# A nanobody against a DUF3572 family protein

The target is a DUF3572 family protein from Paracoccaceae.

Target sequence: MKNPGKPPVYGREAAETLGAQALEWLAGDPERLTGFLGASGLSPRELMTRASDPAILGAILDHLMTSDDLVMAFCDAMGLSYLAPQAARAVLPGGETWHWT

Starting nanobody, numbered sequentially along the chain: QVQLVESGGGLVQAGGSLRLSCAASGSTSNIVYMGWYRQAPGKQRELVAAILSNGYIDYADSVKGRFTLSRDNAKNTVYLQMNSLKPEDTAVYYCNVYKGKSYWGQGTQVTVSS

Predicted complex (target, then binder):
């Protein structure tokens, strides 16, 4: 069994790196990449011109986290805690959009 | 790391054709997109054509109908067929591959004389 452990802590640069890794992972499967573009509303040109934009990297992590199967597949492939995408998302643009009670 | 080898540039008269190629090697799994940019003297580098890993291709408006991008997945190579060349197409053409970051070729000069 995986040890749940503490949530990982991400700096901005490490979070951008995780987002870039997520984009690469999506790109390795045409259906996954197409699914992201459809769900996000980004055009292919927008992705090509903004792939390194921290806001786009955040949107990629948001997309992974909309599906338990998707986020778990990504984290398993990368050897990451299942908490890693949300921790990285929090430090990218738009990551503090909610306050929970 | 990704290494890029470009070929196919040169001097051609207006109305002529050239074919550029760019082969990617090294860590080439999960490339997000491959394509070509160009930069004329005194101008900003601009996208010419690129293909996403899902097969979508984008062309600059100025080259639509004249340029065709194709990809050979087995060789990790993209080709840019440039037909009906105009003097305005004169530029250094750069191969570009995105995988985590952008990788750029050395550039190949295309010169179109009138």
């Amino acid at each position: 069994m995986k040890n749940p452990g503490k949530p990982p802590v991400y700096g901005r640069e490490a979070a951008e790196t995780l987002g870039a890794q997520a984009l690469e992972w999506l790109a390795g499967d045409p259906e996954r990449l197409t699914g992201f573009l459809g769900a996000s509303g980004l055009s292919p040109r927008e992705l090509m011109t903004r792939a390194s934009d921290p806001a786009i990297l955040g949107a990629i992590l948001d997309h992974l986290m909309t599906s338990d199967d998707l986020v778990m597949a990504f984290c398993d492939a990368m050897g990451l805690s299942y908490l890693a995408p949300q921790a990285a998302r929090a430090v990218l643009p738009g990551g503090e959009t909610w306050h929970w009670t | 790391q990704v290494q890029l080898v470009e070929s196919g540039g040169g001097l051609v008269q207006a109305g002529g054709s050239l074919r550029l190629s760019c082969a990617a090697s090294g860590s080439t799994s999960n490339i997000v997109y491959m394509g070509w940019y160009r930069q004329a003297p005194g101008k900003q580098r601009e996208l010419v054509a690129a293909i996403l890993s899902n097969g979508y291709i984008d062309y600059a408006d100025s080259v639509k109908g004249r340029f065709t991008l194709s990809r050979d997945n087995a060789k990790n190579t993209v080709y840019l067929q440039m037909n009906s060349l105009k003097p305005e197409d004169t530029a250094v053409y750069y191969c570009n591959v995105y995988k985590g970051k952008s990788y750029w070729g050395q550039g190949t000069q295309v010169t179109v004389s009138s």

All structures and binding effects described here are computed, not measured.

## 1. S53W/Y56V

The pair S53W/Y56V is strongly disfavored by the calculation. In the starting nanobody's CDR2, S53 rests against target A27 and hydrogen-bonds to its backbone, while Y56 lies against target P44. The mutant cannot be placed reliably. Tryptophan may be too bulky, but the two effects cannot be separated.

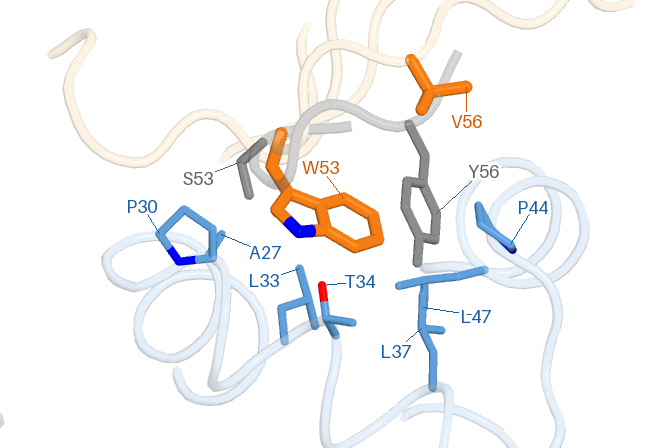
S53W/Y56V near target A27 and P44, with old side chains gray, new ones orange and target residues blue. The close-ups each come from a single predicted structure, whose polar contacts are dashed; the text follows the consensus of the predictions, so the two can differ.

## 2. L52V

The L52V mutant is predicted to bind more weakly. Leucine at this CDR2 position reaches target P44, L47 and M48. Valine keeps P44 and picks up target L33 but loses the other two, suggesting that this hydrophobic patch needs the longer side chain.

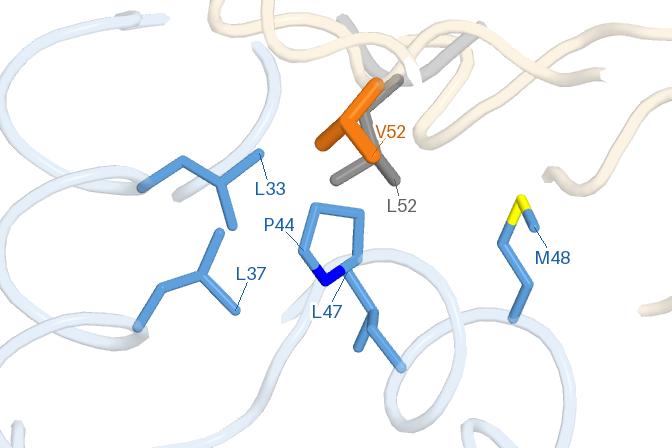
L52V with target L33, P44, L47 and M48.

## 3. S53I

S53I underperforms by a wide margin in silico. Isoleucine still touches target A27, but the backbone hydrogen bond disappears. Binder N54, D58 and Y98 also lose contacts, although binder K99 gains a salt bridge to target E24. A bulky, branched residue here probably disturbs the seating of its neighbors.

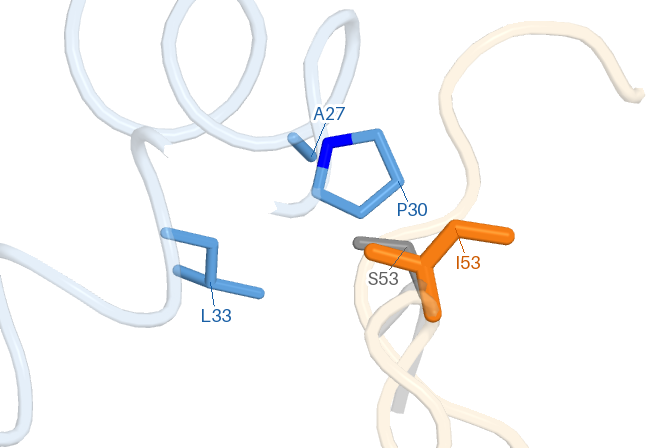
S53I beside target A27, P30 and L33.

## 4. I51Y

With I51Y, the nanobody is expected to be a weaker binder. Either residue only grazes target M48, so the effect is probably indirect. Binder G100 loses its backbone hydrogen bond to target E24, while binder L52 and K99 gain contacts; these shifts do not clearly explain the result.

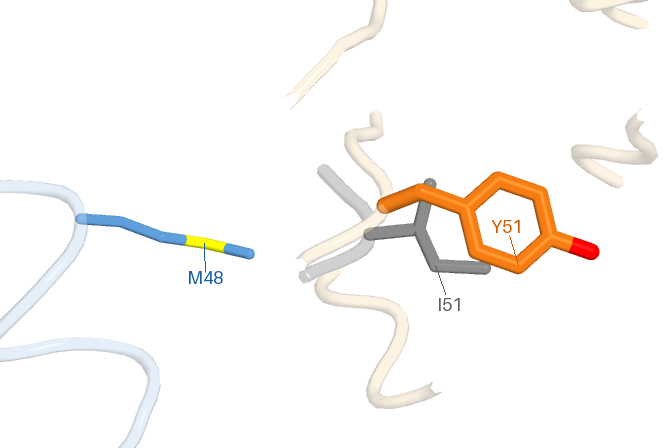
I51Y near target M48.

## 5. K99Y

The CDR3 mutation K99Y is disfavored by the calculation. Tyrosine lies against target E24 as lysine does, but offers that acidic residue no positive charge. Hydrogen bonds from binder Y59 to target R45 and from binder Y98 to target S52 also vanish, and either may contribute.

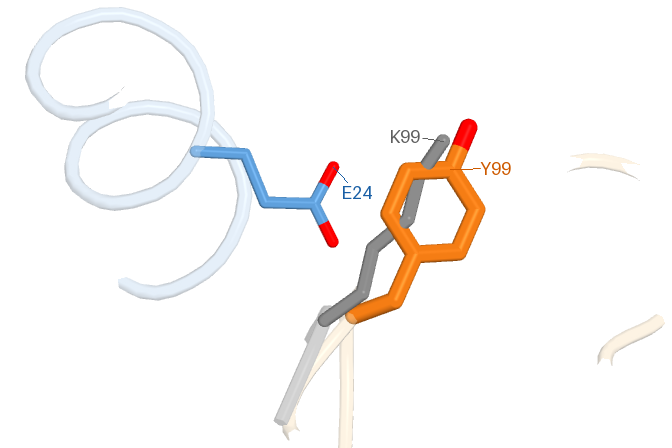
K99Y next to target E24.

## 6. Y33S/Y56G

Y33S/Y56G is predicted to bind far more weakly. In CDR1, Y33 covers target M48 and hydrogen-bonds to its backbone, while binder Y56 meets target P44. With both rings gone, no dependable binding mode emerges, plausibly because too much contact surface is lost.

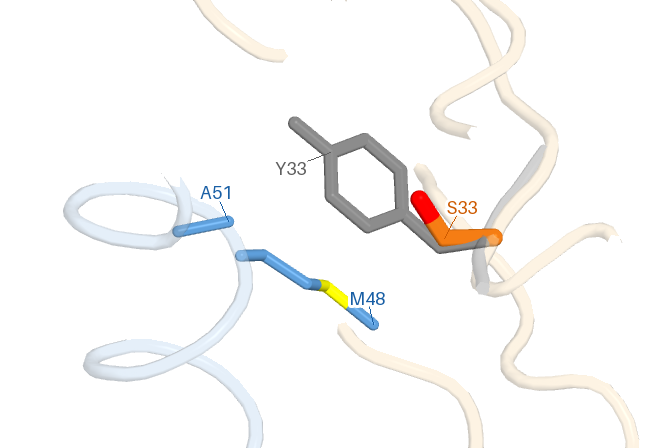
Y33S near target M48 and A51, with the variant laid onto the earlier design's pose.

## 7. S53D

S53D is expected to make a much weaker binder. The model no longer settles on a complex. Serine donates a hydrogen bond to the backbone of target A27; aspartate cannot, and probably pushes a negative charge toward that carbonyl oxygen.

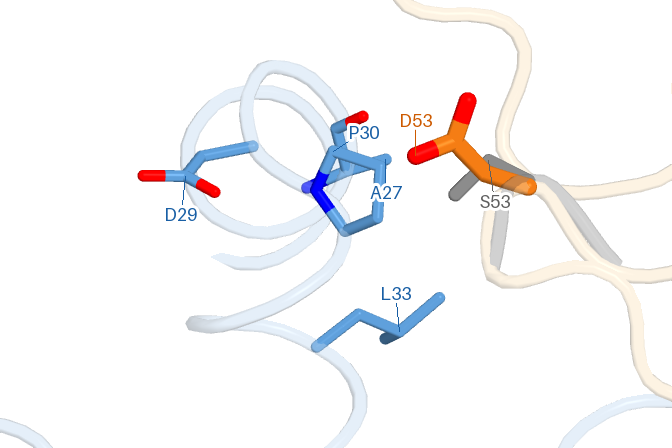
S53D with target A27, D29 and P30.

## 8. S53A/Y98W

The combination S53A/Y98W greatly outperforms the starting design in silico and becomes the running best. Alanine stays against target A27 without serine's hydrogen bond. In CDR3, Y98 touches target A51 and hydrogen-bonds to its backbone and to target S52. Tryptophan gives up the backbone bond, keeps the rest and extends to target A20 and L23. Binder K99 also forms a salt bridge with target E24.

Broader hydrophobic coverage by the indole ring is an attractive explanation, but neither mutation is tested alone.

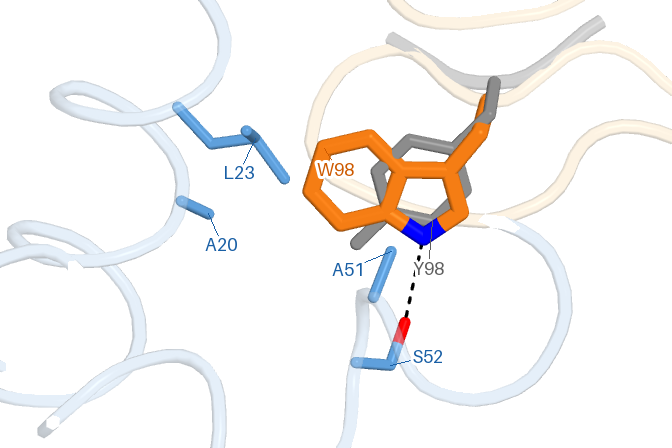
Y98W among target A20, L23, A51 and S52.

## 9. G100L

G100L leaves predicted binding essentially unchanged and is not kept. In CDR3, glycine's backbone hydrogen bond to target E24 gives way to leucine contacts with target A20, Q21 and E24, while binder V32 loses touch with E24. The gains and losses appear to cancel.

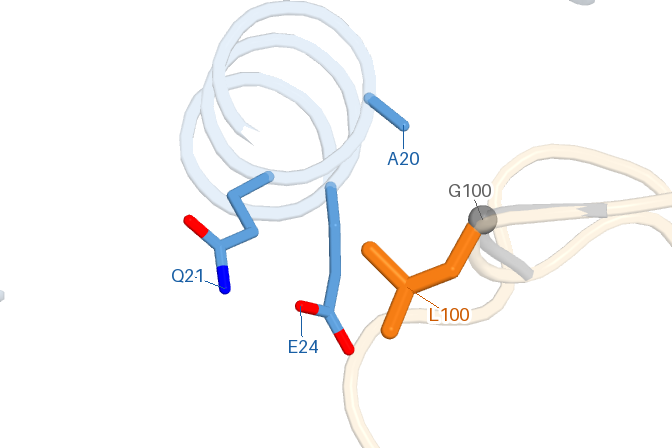
G100L alongside target A20, Q21 and E24.

## 10. Y56N

The Y56N mutant is predicted to bind more tightly and becomes the running best. Asparagine meets target P44 just as tyrosine does, so the contacts do not account for the gain. They do suggest that this position needs no aromatic ring.

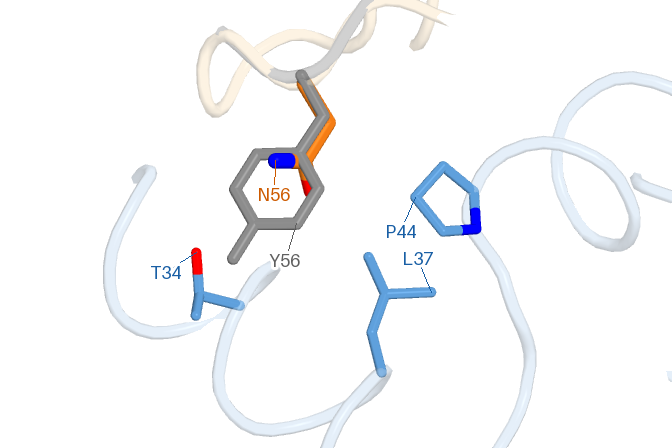
Y56N near target T34, L37 and P44.

## 11. V32D/W98D

The calculation strongly disfavors V32D/W98D. Binder V32, in CDR1, sits against target L23, E24 and A27, and binder W98 covers the adjoining nonpolar surface. The mutant yields no trustworthy complex. Burying carboxylates on hydrophobic residues, close to acidic E24, is probably costly, though the share of each mutation is unknown.

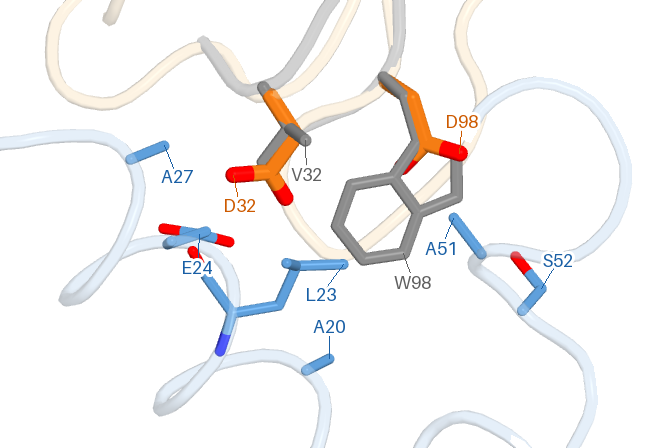
V32D/W98D near target L23, E24 and A51, with the variant laid onto the earlier design's pose.

## 12. V32A/Y59F

V32A/Y59F underperforms severely in silico, and its placement on the target is uncertain. Binder Y59, in CDR2, hydrogen-bonds to target R45 through its backbone, which phenylalanine could in principle still do. Shortening V32 against target L23 and A27 is therefore the likelier cause, but this step does not isolate it.

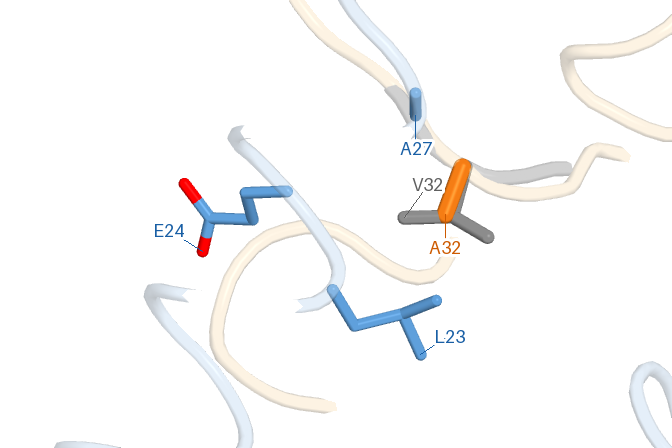
V32A near target L23, E24 and A27, with the variant laid onto the earlier design's pose.

## 13. Y33F

Y33F is favored by the calculation and joins the running best. Removing the hydroxyl forfeits the hydrogen bond to the backbone of target M48, but the ring stays on that residue and now also reaches target A51. This spot seems to prefer a wholly nonpolar ring. Elsewhere, binder Y59 loses its bond to target R45, and binder K64 no longer lies close to that like charge, which may help.

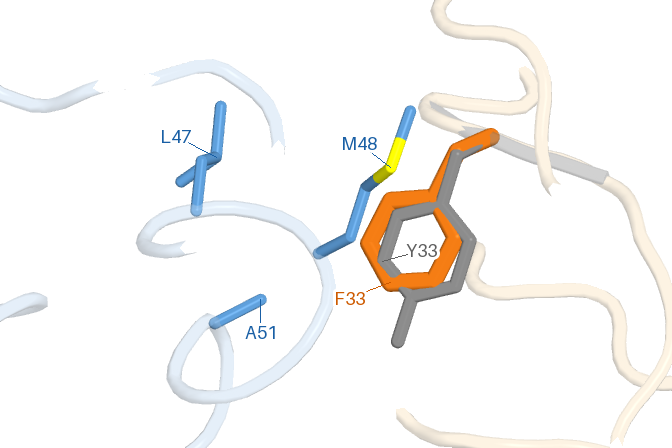
Y33F with target L47, M48 and A51.

## 14. D58Y/W98G

The D58Y/W98G mutant is expected to be a far weaker binder. In CDR2, tyrosine preserves aspartate's contacts with target R45 and M48, exchanging the R45 salt bridge for a hydrogen bond. Glycine at 98 makes no lasting contact, abandoning target A20, L23, A51 and S52. That larger loss probably dominates, although the mutations come together.

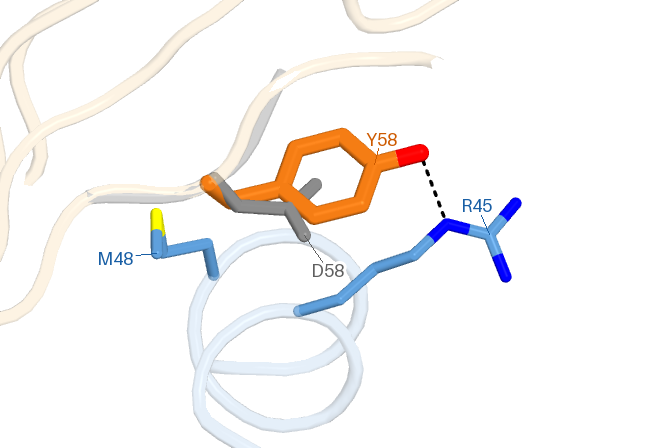
D58Y beside target R45 and M48.

## 15. D58G

D58G performs about as well as the running best in silico and is not adopted. The salt bridge to target R45 disappears, glycine only brushes target M48, and binder G100 loses its bond to target E24. The binder's framework may compensate: its Y37 hydrogen-bonds to the backbone of target M48, and its L47 meets target M48 and T49.

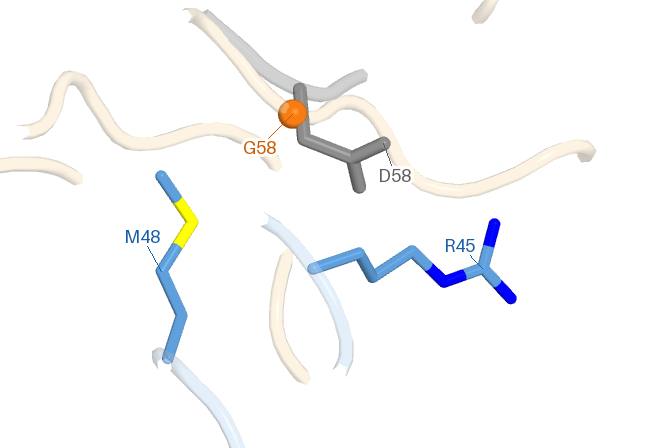
D58G near target R45 and M48.

## 16. F33Y/L52K

F33Y/L52K is predicted to bind much more weakly, with no well-defined complex. Tyrosine at 33 is compatible with a modelled complex in this same background (step 10), so the collapse points to L52K. Lysine would bring a charge into the hydrophobic patch of target P44, L47 and M48.

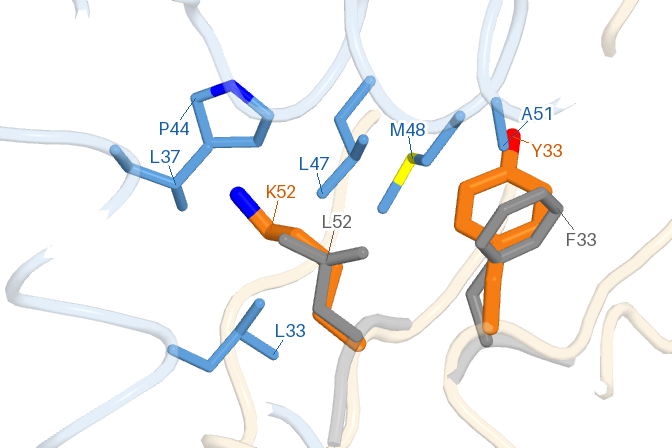
F33Y/L52K near target P44, L47, M48 and A51, with the variant laid onto the earlier design's pose.

## 17. D58N

The calculation is indifferent to D58N, and the running best stands. Asparagine stays against target R45 and M48, with a hydrogen bond replacing the salt bridge, and binder L47 gains contact with target T49. Together with D58G, this suggests that the charge at 58 is dispensable.

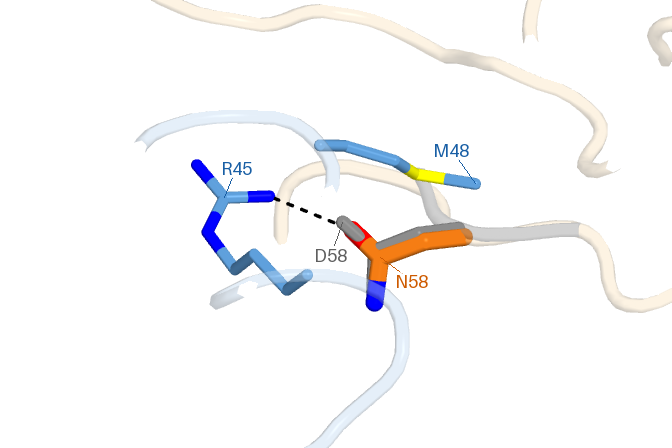
D58N with target R45 and M48.

## 18. N30S

N30S has no appreciable effect on predicted affinity and is not carried forward. In CDR1, asparagine touches target E24 and G28, whereas serine reaches only E24. The G28 contact appears to contribute little.

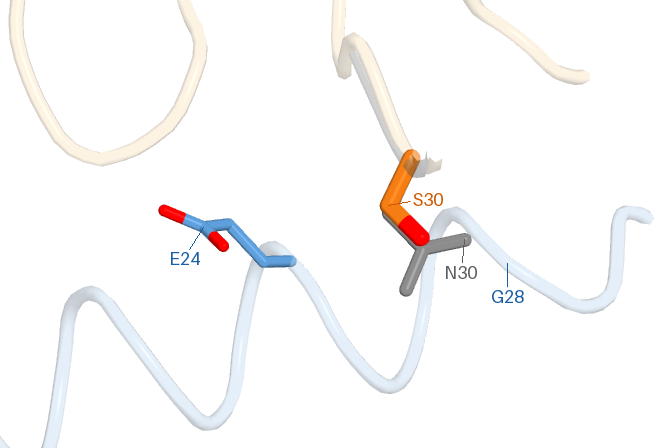
N30S near target E24 and G28.

## The final design

The overall best carries Y33F/S53A/Y56N/Y98W. It has a confidently modelled interface and is predicted to bind far more tightly than the starting nanobody.

Final sequence: QVQLVESGGGLVQAGGSLRLSCAASGSTSNIVFMGWYRQAPGKQRELVAAILANGNIDYADSVKGRFTLSRDNAKNTVYLQMNSLKPEDTAVYYCNVWKGKSYWGQGTQVTVSS

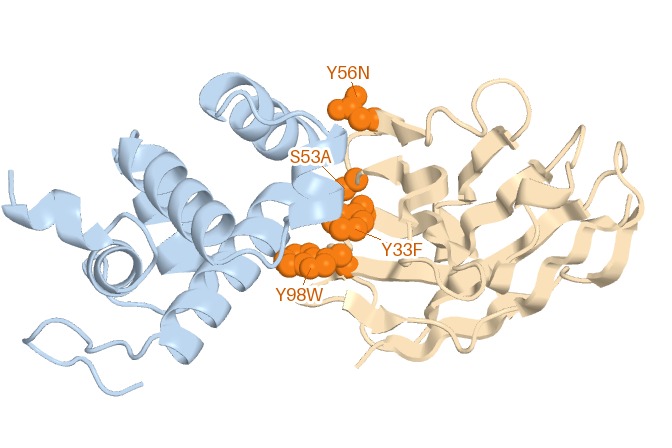
The final complex, with the target pale blue, the binder pale orange and side chains that differ from the start as orange spheres.

## What this target wants from a binder

The predictions favor hydrophobic coverage of a largely helical surface. Binder L52 spans target P44, L47 and M48, and F33 covers target M48 and A51. The best design adds tryptophan at 98 over target A20, L23 and A51, with a hydrogen bond to target S52, and retains valine at 32 against target L23 and A27. Support for those two positions comes only from paired mutations.

Around this core, the calculations favor a small, uncharged residue at binder position 53, asparagine over tyrosine at 56, and lysine over tyrosine at 99, facing target E24. Binder N54 hydrogen-bonds to target T34 but is untested. Positions 30, 58 and 100 tolerate the single mutations tried, so even the salt bridge to target R45 appears optional.

The predictions argue against bulk or negative charge at binder position 53, tyrosine at 51, and shortening or charging the hydrophobic side chains at 32, 33, 52 and 98.